A lone serine sat among the hydrophobic side chains at the centre of the binding site, offering a hydrogen bond on a surface otherwise suited to nonpolar contact. The site belonged to a phage tail assembly protein from Zooshikella ganghwensis, and its partner was a minibinder of 70 residues. All the structures and binding outcomes described here came from computation, and none from measurement.

Target sequence: MKQLFKLEYPITVNGETIEEISLRRPTVKDAKAVEQMGGGEIEFSINMLACLSGIDKRSLENLDMVDFEKLGDFFEKNFRPRQQ

Starting binder: NKEIIKKMLFAVIVRVWIEITKDAIYKAENSGDPKYALTPEEIEDNKQFAKRLEKILEDFEKRIAKILAQ

Here is the predicted structure of the unmutated complex.
């Protein structure tokens, strides 16, 4: 199911201002696909966000640093599996 | 400073992926539920992938430690 991330600083996507990003849970397949794209750490992060949100990477490059930091907390809180 | 903050999201993403991959292996090996079933080849592939991600994270943390020591 998709999880909503509220932006502190809205961004423009295709001429529209968005105030939240909808992210689906990552899978192992997603992780392998993003790994194969290569690039540095920042590009890897943007590629993962694009994969999970469907938002183009150019728009995601405009994310504010505060929102980048909050996304880390969001990932840890919302996408870690439950221990079995 | 800004560059480090952006790079820290990478580390969190990789840690979460390691956990997700290990959870998939665990469920495939232990749950008995067809929705988590993986072939032996898929299980081995996931184990090798998790090891690659662990190496990536280790190398990243060494680079960050080097930067912070300057």
């Amino acid at each position: 199911m998709k999880q909503l991330f509220k932006l502190e600083y809205p961004i423009t996507v295709n001429g529209e201002t968005i105030e939240e990003i909808s992210l689906r849970r990552p899978t192992v397949k997603d992780a392998k696909a993003v790994e194969q794209m290569g690039g540095g750490e920042i590009e890897f992060s943007i590629n993962m966000l694009a994969c999970l949100s469907g938002i183009d990477k150019r728009s995601l490059e405009n994310l504010d640093m505060v929102d980048f930091e909050k996304l880390g907390d969001f990932f840890e809180k919302n996408f870690r599996p439950r221990q079995q | 400073n800004k560059e480090i903050i952006k790079k820290m999201l990478f580390a969190v993403i990789v840690r979460v992926w390691i956990e997700i991959t290990k959870d998939a292996i665990y469920k495939a090996e232990n749950s008995g539920d067809p929705k988590y079933a993986l072939t032996p080849e898929e299980i081995e592939d996931n184990k090798q992938f998790a090891k690659r991600l662990e190496k990536i994270l280790e190398d990243f943390e060494k680079r960050i430690a080097k930067i912070l020591a300057q």

The binder's first helix laid Leu9, Phe10, Ile13, Val16 and Trp17 across the hydrophobic surface around that serine, target Ser45. Its second helix met the charged target residues Lys32, Glu35 and Glu41. Each trial mutated the best design so far, called the incumbent.

Trial 1 combined Lys7Phe and Asn46Gly. Binder Lys7 had rested against target Ile42, and Asn46, in the second helix, had formed a hydrogen bond with target Lys32. Predicted affinity decreased, and the starting design remained the incumbent. Phe7 reached target Glu41 as well as Ile42, but Gly46 had no lasting partner. Losing the hydrogen bond and putting a flexible glycine in a helix may have outweighed the added contact, although neither mutation was tested alone.

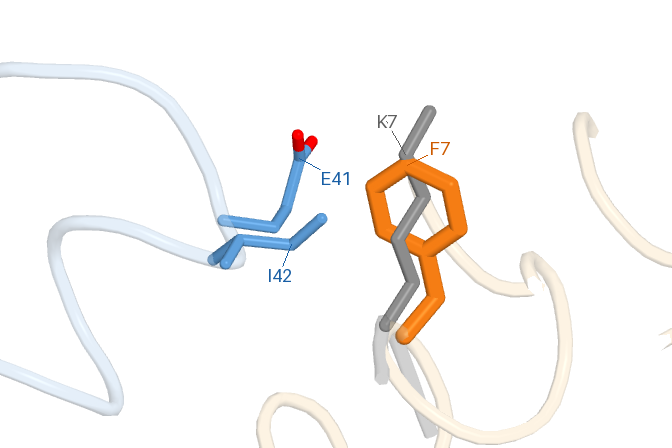
Lys7Phe beside target Glu41 and Ile42, with the old side chain in gray, the new one in orange and the target's residues in blue. Dashes in these pictures mark polar contacts in a single prediction; the description keeps to bonds found in a majority of the models.

In trial 2, Arg63Ile replaced a second-helix arginine that had formed a salt bridge with target Glu41. The mutation was predicted to be tolerated, but brought no gain and was dropped. Ile63 made no stable contact with the target. The bridge probably contributed little, as is common for ion pairs exposed to water.

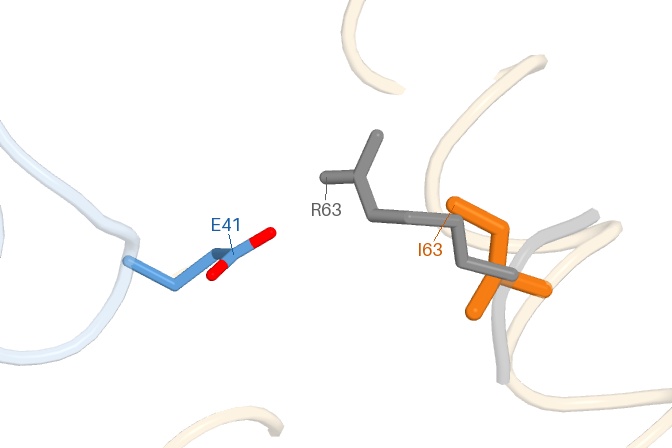
Arg63Ile and target Glu41.

Trial 3, Tyr26Phe, removed a hydroxyl from a first-helix residue that had no persistent contact with the target. Predicted affinity increased, and this design became the incumbent. Phe26 likewise lacked a steady partner in this model. Elsewhere, binder Lys7 gained contact with target Glu41 and binder Ile13 lost target Phe44, changes that did not explain the improvement.

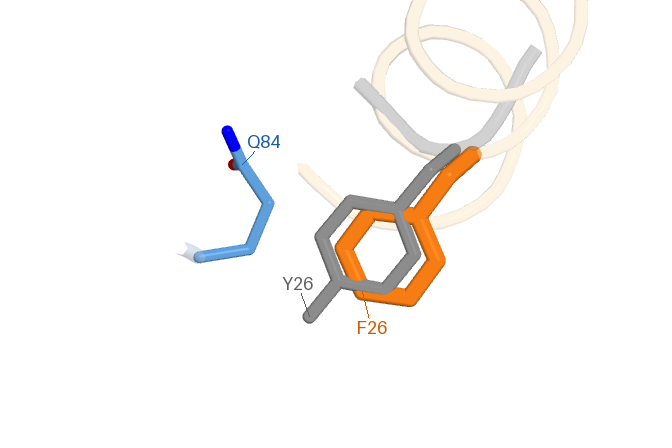
Tyr26Phe, shown with target Gln84.

Trial 4 paired Trp17Met with Thr21Val, a turn apart on the first helix. In the incumbent, Trp17 touched target Ala31, Val34, Phe44 and Met48, while Thr21 only grazed target Val28. The pair was predicted to be advantageous and was carried forward. Met17 kept all of the tryptophan's partners except Val34, and Val21 settled against Val28. A flexible methionine may have fitted this hollow more easily than a rigid indole, and valine offered a wholly nonpolar neighbour to Val28, but the credit could not be divided.

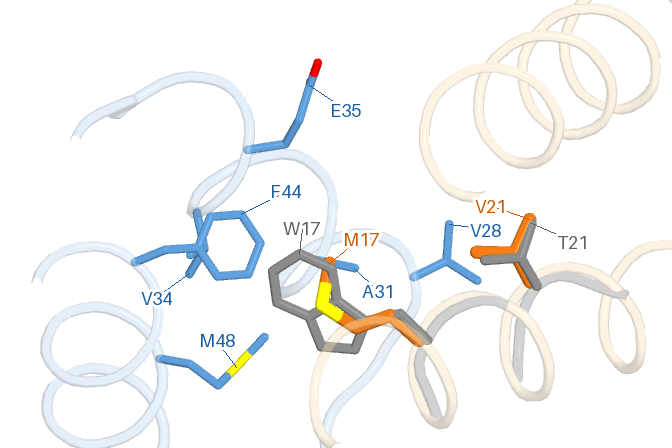
Trp17Met and Thr21Val among target Val28, Ala31, Val34, Phe44 and Met48.

Lys2Ser, in trial 5, shortened a side chain near the binder's amino terminus that had lain against target Met65. Predicted affinity held level, and the incumbent stayed. Ser2 lost that contact, and a salt bridge between binder Arg15 and target Glu76 also disappeared, suggesting that neither mattered much.

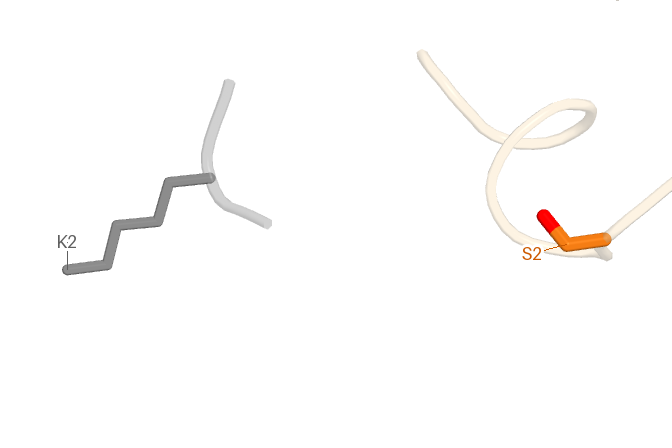
Lys2Ser, with the old binder laid onto the new pose and no target residue near enough to draw.

Trial 6 introduced Ala11Gly, Ile20Thr and Ala50Val. Neither alanine had engaged the target, whereas Ile20 had touched its Pro26 and Pro81. The set was predicted to be tolerated and was not kept. Thr20 met target Thr27 instead, and Gly11 and Val50 stayed out of contact. Position 20 seemed to have traded one modest loop interaction for another.

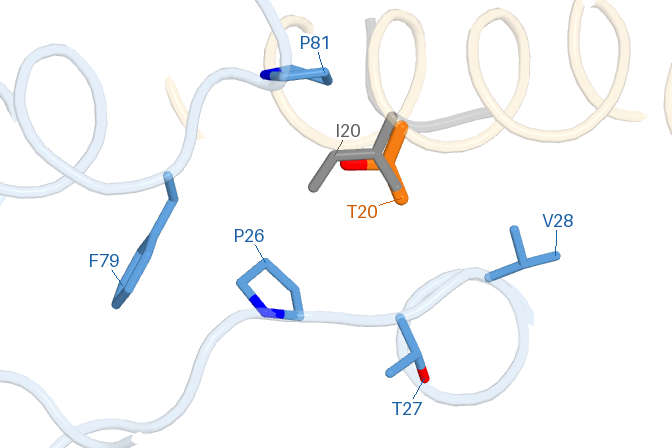
Ile20Thr near target Pro26, Thr27 and Pro81.

Trial 7 altered the central patch with Phe10Tyr and Ile13Val. Binder Phe10 had touched target Glu41 and Phe44, with a backbone hydrogen bond to Ser45, and Ile13 had touched target Ser45, Met48 and Phe75. With predicted affinity essentially unchanged, the incumbent stood. Tyr10 kept the hydrogen bond but now lay against target Ser45 and Ile46, while Val13 retained the isoleucine's partners and added target Leu49. The patch apparently accommodated close chemical relatives.

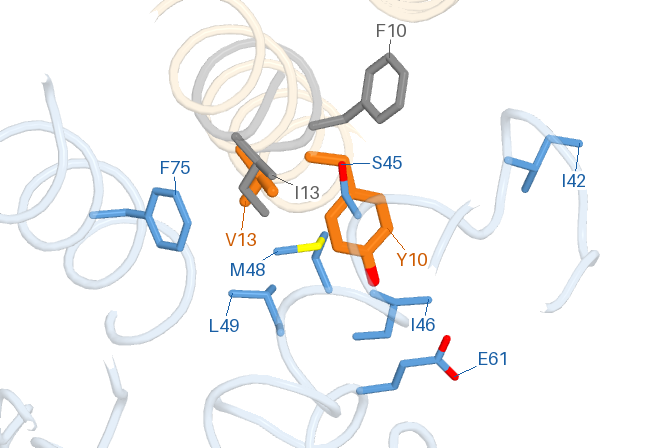
Ile13Val and Phe10Tyr with target Ser45, Ile46, Met48, Leu49 and Phe75.

Lys7His, Leu9Asn and Phe60Leu made up trial 8. Lys7 had brushed target Glu41 and Ile42, Leu9 had touched target Ser45, Phe68 and Leu71, and Phe60 had leaned on target Glu41. The combination was predicted to be neutral and was set aside. His7 lost steady contact, and Leu60 still met Glu41. Asn9 stayed against target Phe68 and hydrogen-bonded to the backbone there and at Gly72, which may have repaid the loss of leucine's nonpolar surface.

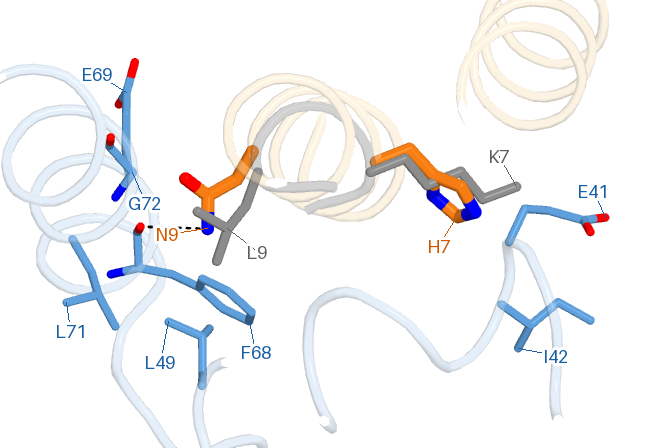
Leu9Asn and Lys7His with target Glu41, Ile42, Phe68, Leu71 and Gly72.

Trial 9 joined Glu19Asp to Phe49Tyr. Binder Glu19 had lain along target Arg80 and Pro81, forming a salt bridge with the arginine, and Phe49 had covered target Ala31, Lys32 and Glu35. These mutations were predicted to be damaging and were discarded. Asp19 kept the bridge and Pro81 but no longer lay along Arg80, and Tyr49 exchanged target Glu35 for Val28. Binder Val14 and Met17 both lost target Phe44, so a loosened central patch was one possible cause.

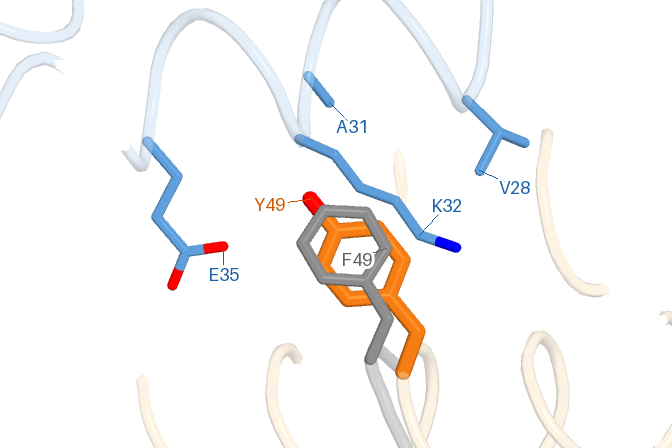
Phe49Tyr beside target Val28, Ala31, Lys32 and Glu35.

Trial 10 brought together Phe10Glu, Val12Leu and Glu19Gln. Phe10 had sat against target Glu41 and Phe44, Val12 against target Gly72 and Glu76, and Glu19 against target Arg80 and Pro81. Predicted affinity decreased sharply, and none was retained. Glu10 touched target Ile42, Phe44 and Ser45, forming hydrogen bonds to the Phe44 backbone and to Ser45. Leu12 and Gln19 kept their neighbours, but the bridge to Arg80 was gone. That loss, and the cost of stripping water from a carboxylate in a hydrophobic patch near target Glu41, were both plausible reasons.

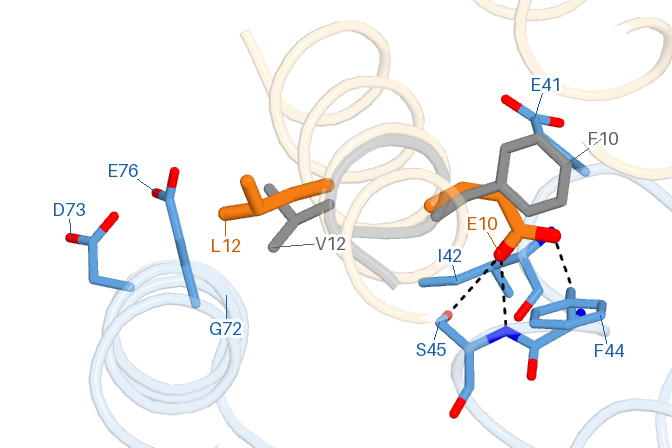
Phe10Glu and Val12Leu with target Glu41, Phe44, Ser45, Gly72 and Glu76.

Trial 11 tested Ala50Val alone, at a second-helix position with no regular target partner. Predicted affinity scarcely moved, and alanine was kept. Valine found no partner either, so its extra bulk seemed to add nothing to the interface.

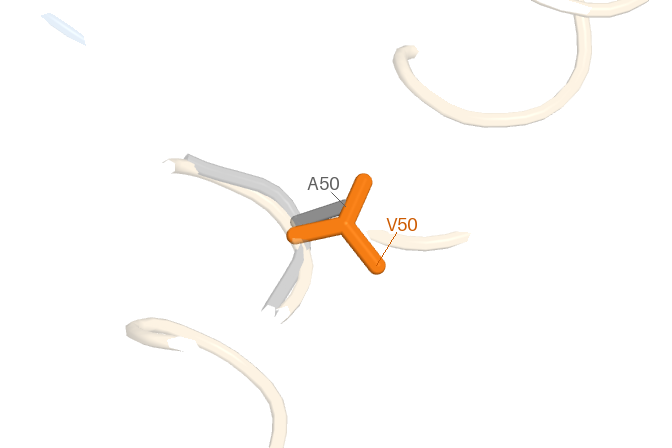
Ala50Val, with no target residue close enough to be shown.

In trial 12, Ala24Leu enlarged a first-helix residue that had just reached target Val28. It was predicted to be tolerated, leaving the incumbent in place. Leu24 made fuller contact with Val28, which binder Phe49 now touched too. Further covering a residue already met by binder Val21 appeared to offer little.

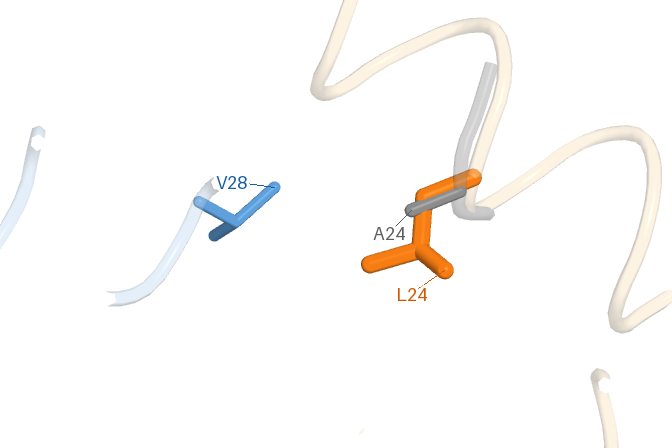
Ala24Leu beside target Val28.

Trial 13 comprised Phe10Ile, Met17Phe and Glu19Ala. Phe10 had contacted target Glu41 and Phe44, Met17 had nestled among target Ala31, Phe44 and Met48, and Glu19 had paired with target Arg80. The set was predicted to be severely damaging and was rejected. Ile10 met target Glu41, Ile42 and Ser45 but not Phe44, Phe17 added target Pro26 and Phe75, and Ala19 touched Arg80 without a charge to pair with it. Binder Leu9 also lost target Ser45 and Leu71. The rigid ring at 17 may have disturbed the seating of the helix, though either accompanying mutation could have contributed.

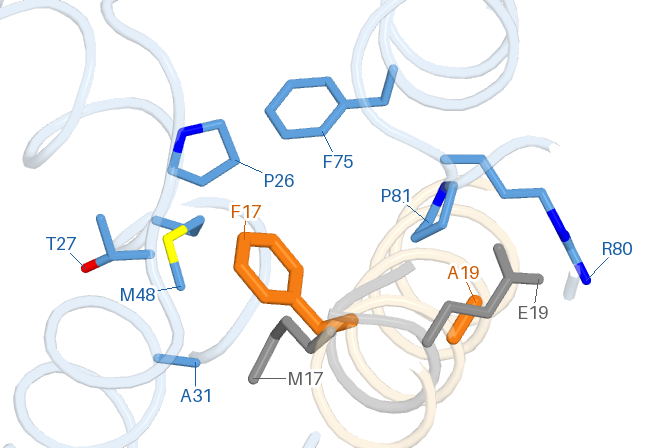
Met17Phe and Glu19Ala with target Pro26, Ala31, Met48, Phe75 and Arg80.

Lys7Tyr and Val16Ile followed in trial 14. Lys7 had skimmed target Glu41 and Ile42, and Val16 had rested on target Phe75 and Phe79. No appreciable change in predicted affinity resulted, so the incumbent remained. Tyr7 engaged the lysine's neighbours more fully, and Ile16 added target Arg80 to the valine's partners. Binder Glu19 meanwhile ceased to lie along Arg80, perhaps offsetting any gain.

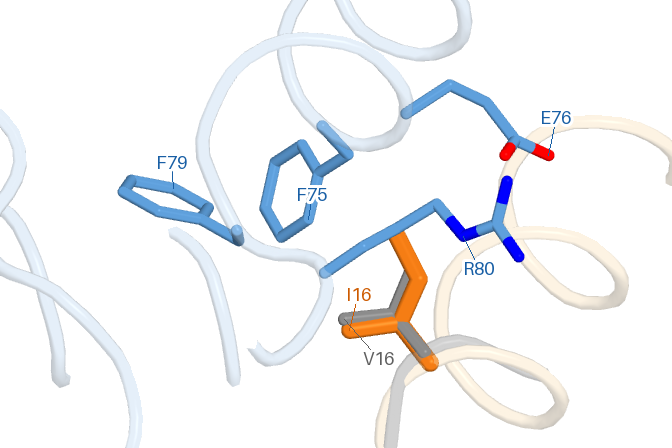
Val16Ile near target Phe75, Glu76, Phe79 and Arg80.

Trial 15 applied Leu9Lys, Phe10Leu and Val14Ile. Leu9 had met target Ser45, Phe68 and Leu71, while Phe10 and Val14 had shared target Phe44. The mutations were predicted to be tolerated but were not adopted. The binder shifted on the target, bringing Lys9 to target Glu69, Leu10 to Ile42 and Phe68, and Ile14 to Glu41 and Phe44. Ile14 thus inherited the phenylalanine's neighbours, which may have compensated for the missing ring.

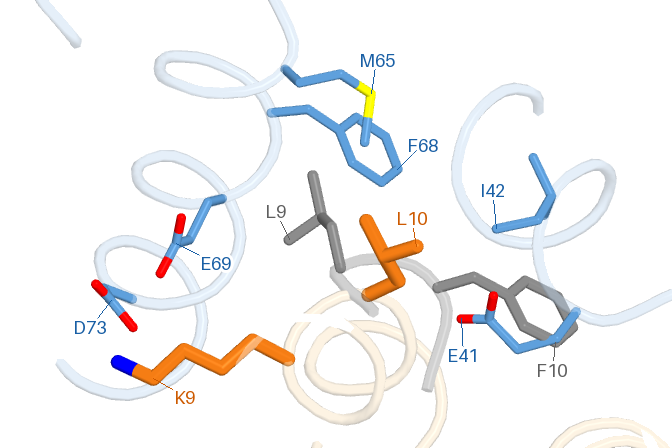
Phe10Leu and Leu9Lys near target Ile42, Phe68 and Glu69, with the old binder laid onto the new pose.

Trial 16 isolated Ile20Thr, replacing the residue that touched target Pro26 and Pro81. Predicted affinity stayed about the same, as did the choice of incumbent. Thr20 again moved to target Thr27, consistent with an even exchange of loop contacts.

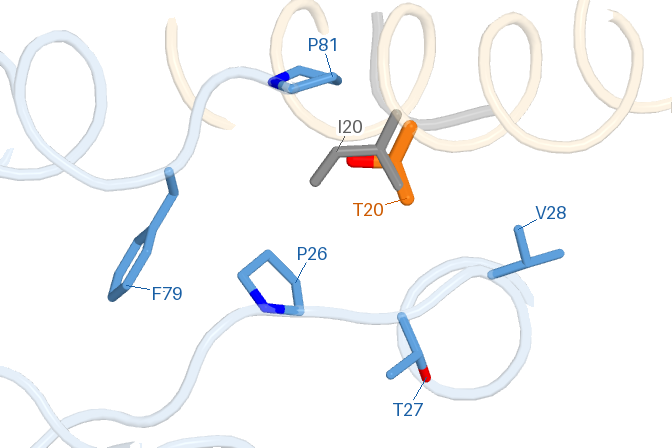
Ile20Thr with target Pro26, Thr27, Val28, Phe79 and Pro81.

Trial 17 coupled Met17Tyr with Ile20Val. Met17 had adjoined target Ala31, Phe44 and Met48, and Ile20 had spanned target Pro26 and Pro81. A large decrease in predicted affinity ruled the pair out. Tyr17 gained Pro26 and lost Phe44, while Val20 kept only Pro81. Since position 20 had already accepted the smaller threonine, the tyrosine was the likelier cause, perhaps through its rigid bulk or a poorly accommodated hydroxyl.

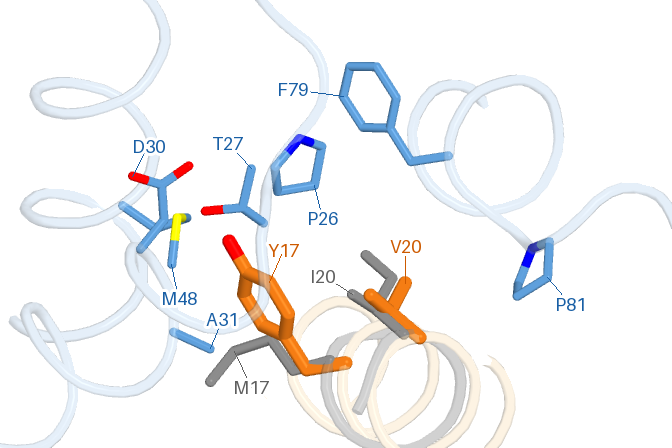
Met17Tyr and Ile20Val among target Pro26, Ala31, Met48 and Pro81.

Trial 18 combined Ala11Gly, Ile20Thr and Phe26Tyr. Ala11 had lacked a stable partner, Ile20 had touched target Pro26 and Pro81, and Phe26, in this incumbent, had rested against target Gln84. Predicted affinity increased, making this the new incumbent. Thr20 met target Thr27, while neither Gly11 nor Tyr26 held a steady contact. The contacts did not account for the gain. Ile20Thr had been neutral alone, and Phe26Tyr undid an earlier improvement, so the effects may have depended on the surrounding sequence.

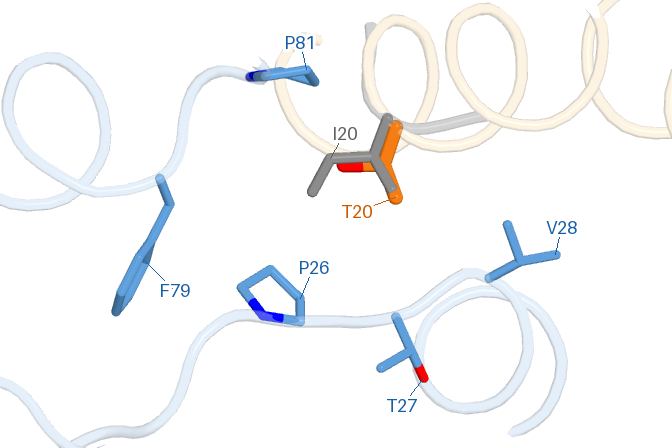
Ile20Thr beside target Pro26, Thr27 and Pro81.

The design from trial 18 was the best overall, with a large increase in predicted affinity over the start and a confidently modelled interface. It carried Ala11Gly, Trp17Met, Ile20Thr and Thr21Val, position 26 having returned to tyrosine.

Final binder: NKEIIKKMLFGVIVRVMIETVKDAIYKAENSGDPKYALTPEEIEDNKQFAKRLEKILEDFEKRIAKILAQ

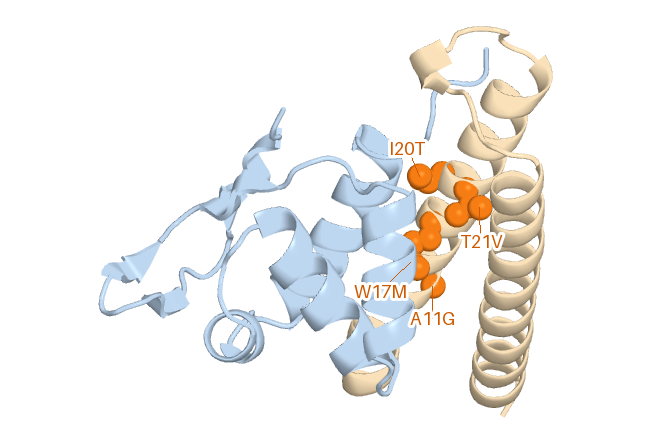
The final complex, with the target in pale blue, the binder in pale orange and the side chains that differ from the start as orange spheres.

The predictions favored a hydrophobic face on the binder's first helix, with Leu9, Phe10, Ile13, Val14 and Val16 covering target Phe44, Met48, Phe68, Leu71, Phe75 and Phe79, and a backbone hydrogen bond from position 10 to target Ser45. Further along, they favored flexible methionine at 17 together with small, nonpolar valine at 21, facing target Ala31 and Val28. Glutamate at binder position 19 paired with target Arg80, and position 20 accepted isoleucine or threonine. On the second helix, the best design kept Phe49 and the polar Asp45, Asn46 and Arg52 around target Lys32 and Glu35, whereas the contacts of binder Lys2 and Arg63 appeared dispensable.

The predictions disfavored designs with an aromatic ring at 17, a carboxylate at 10, any tested replacement of Glu19, or glycine in place of Asn46, although each warning came from mutations made in combination. Polar residues at 9 were tolerated where they found target partners, and added bulk at 7, 24 or 50 brought no predicted benefit.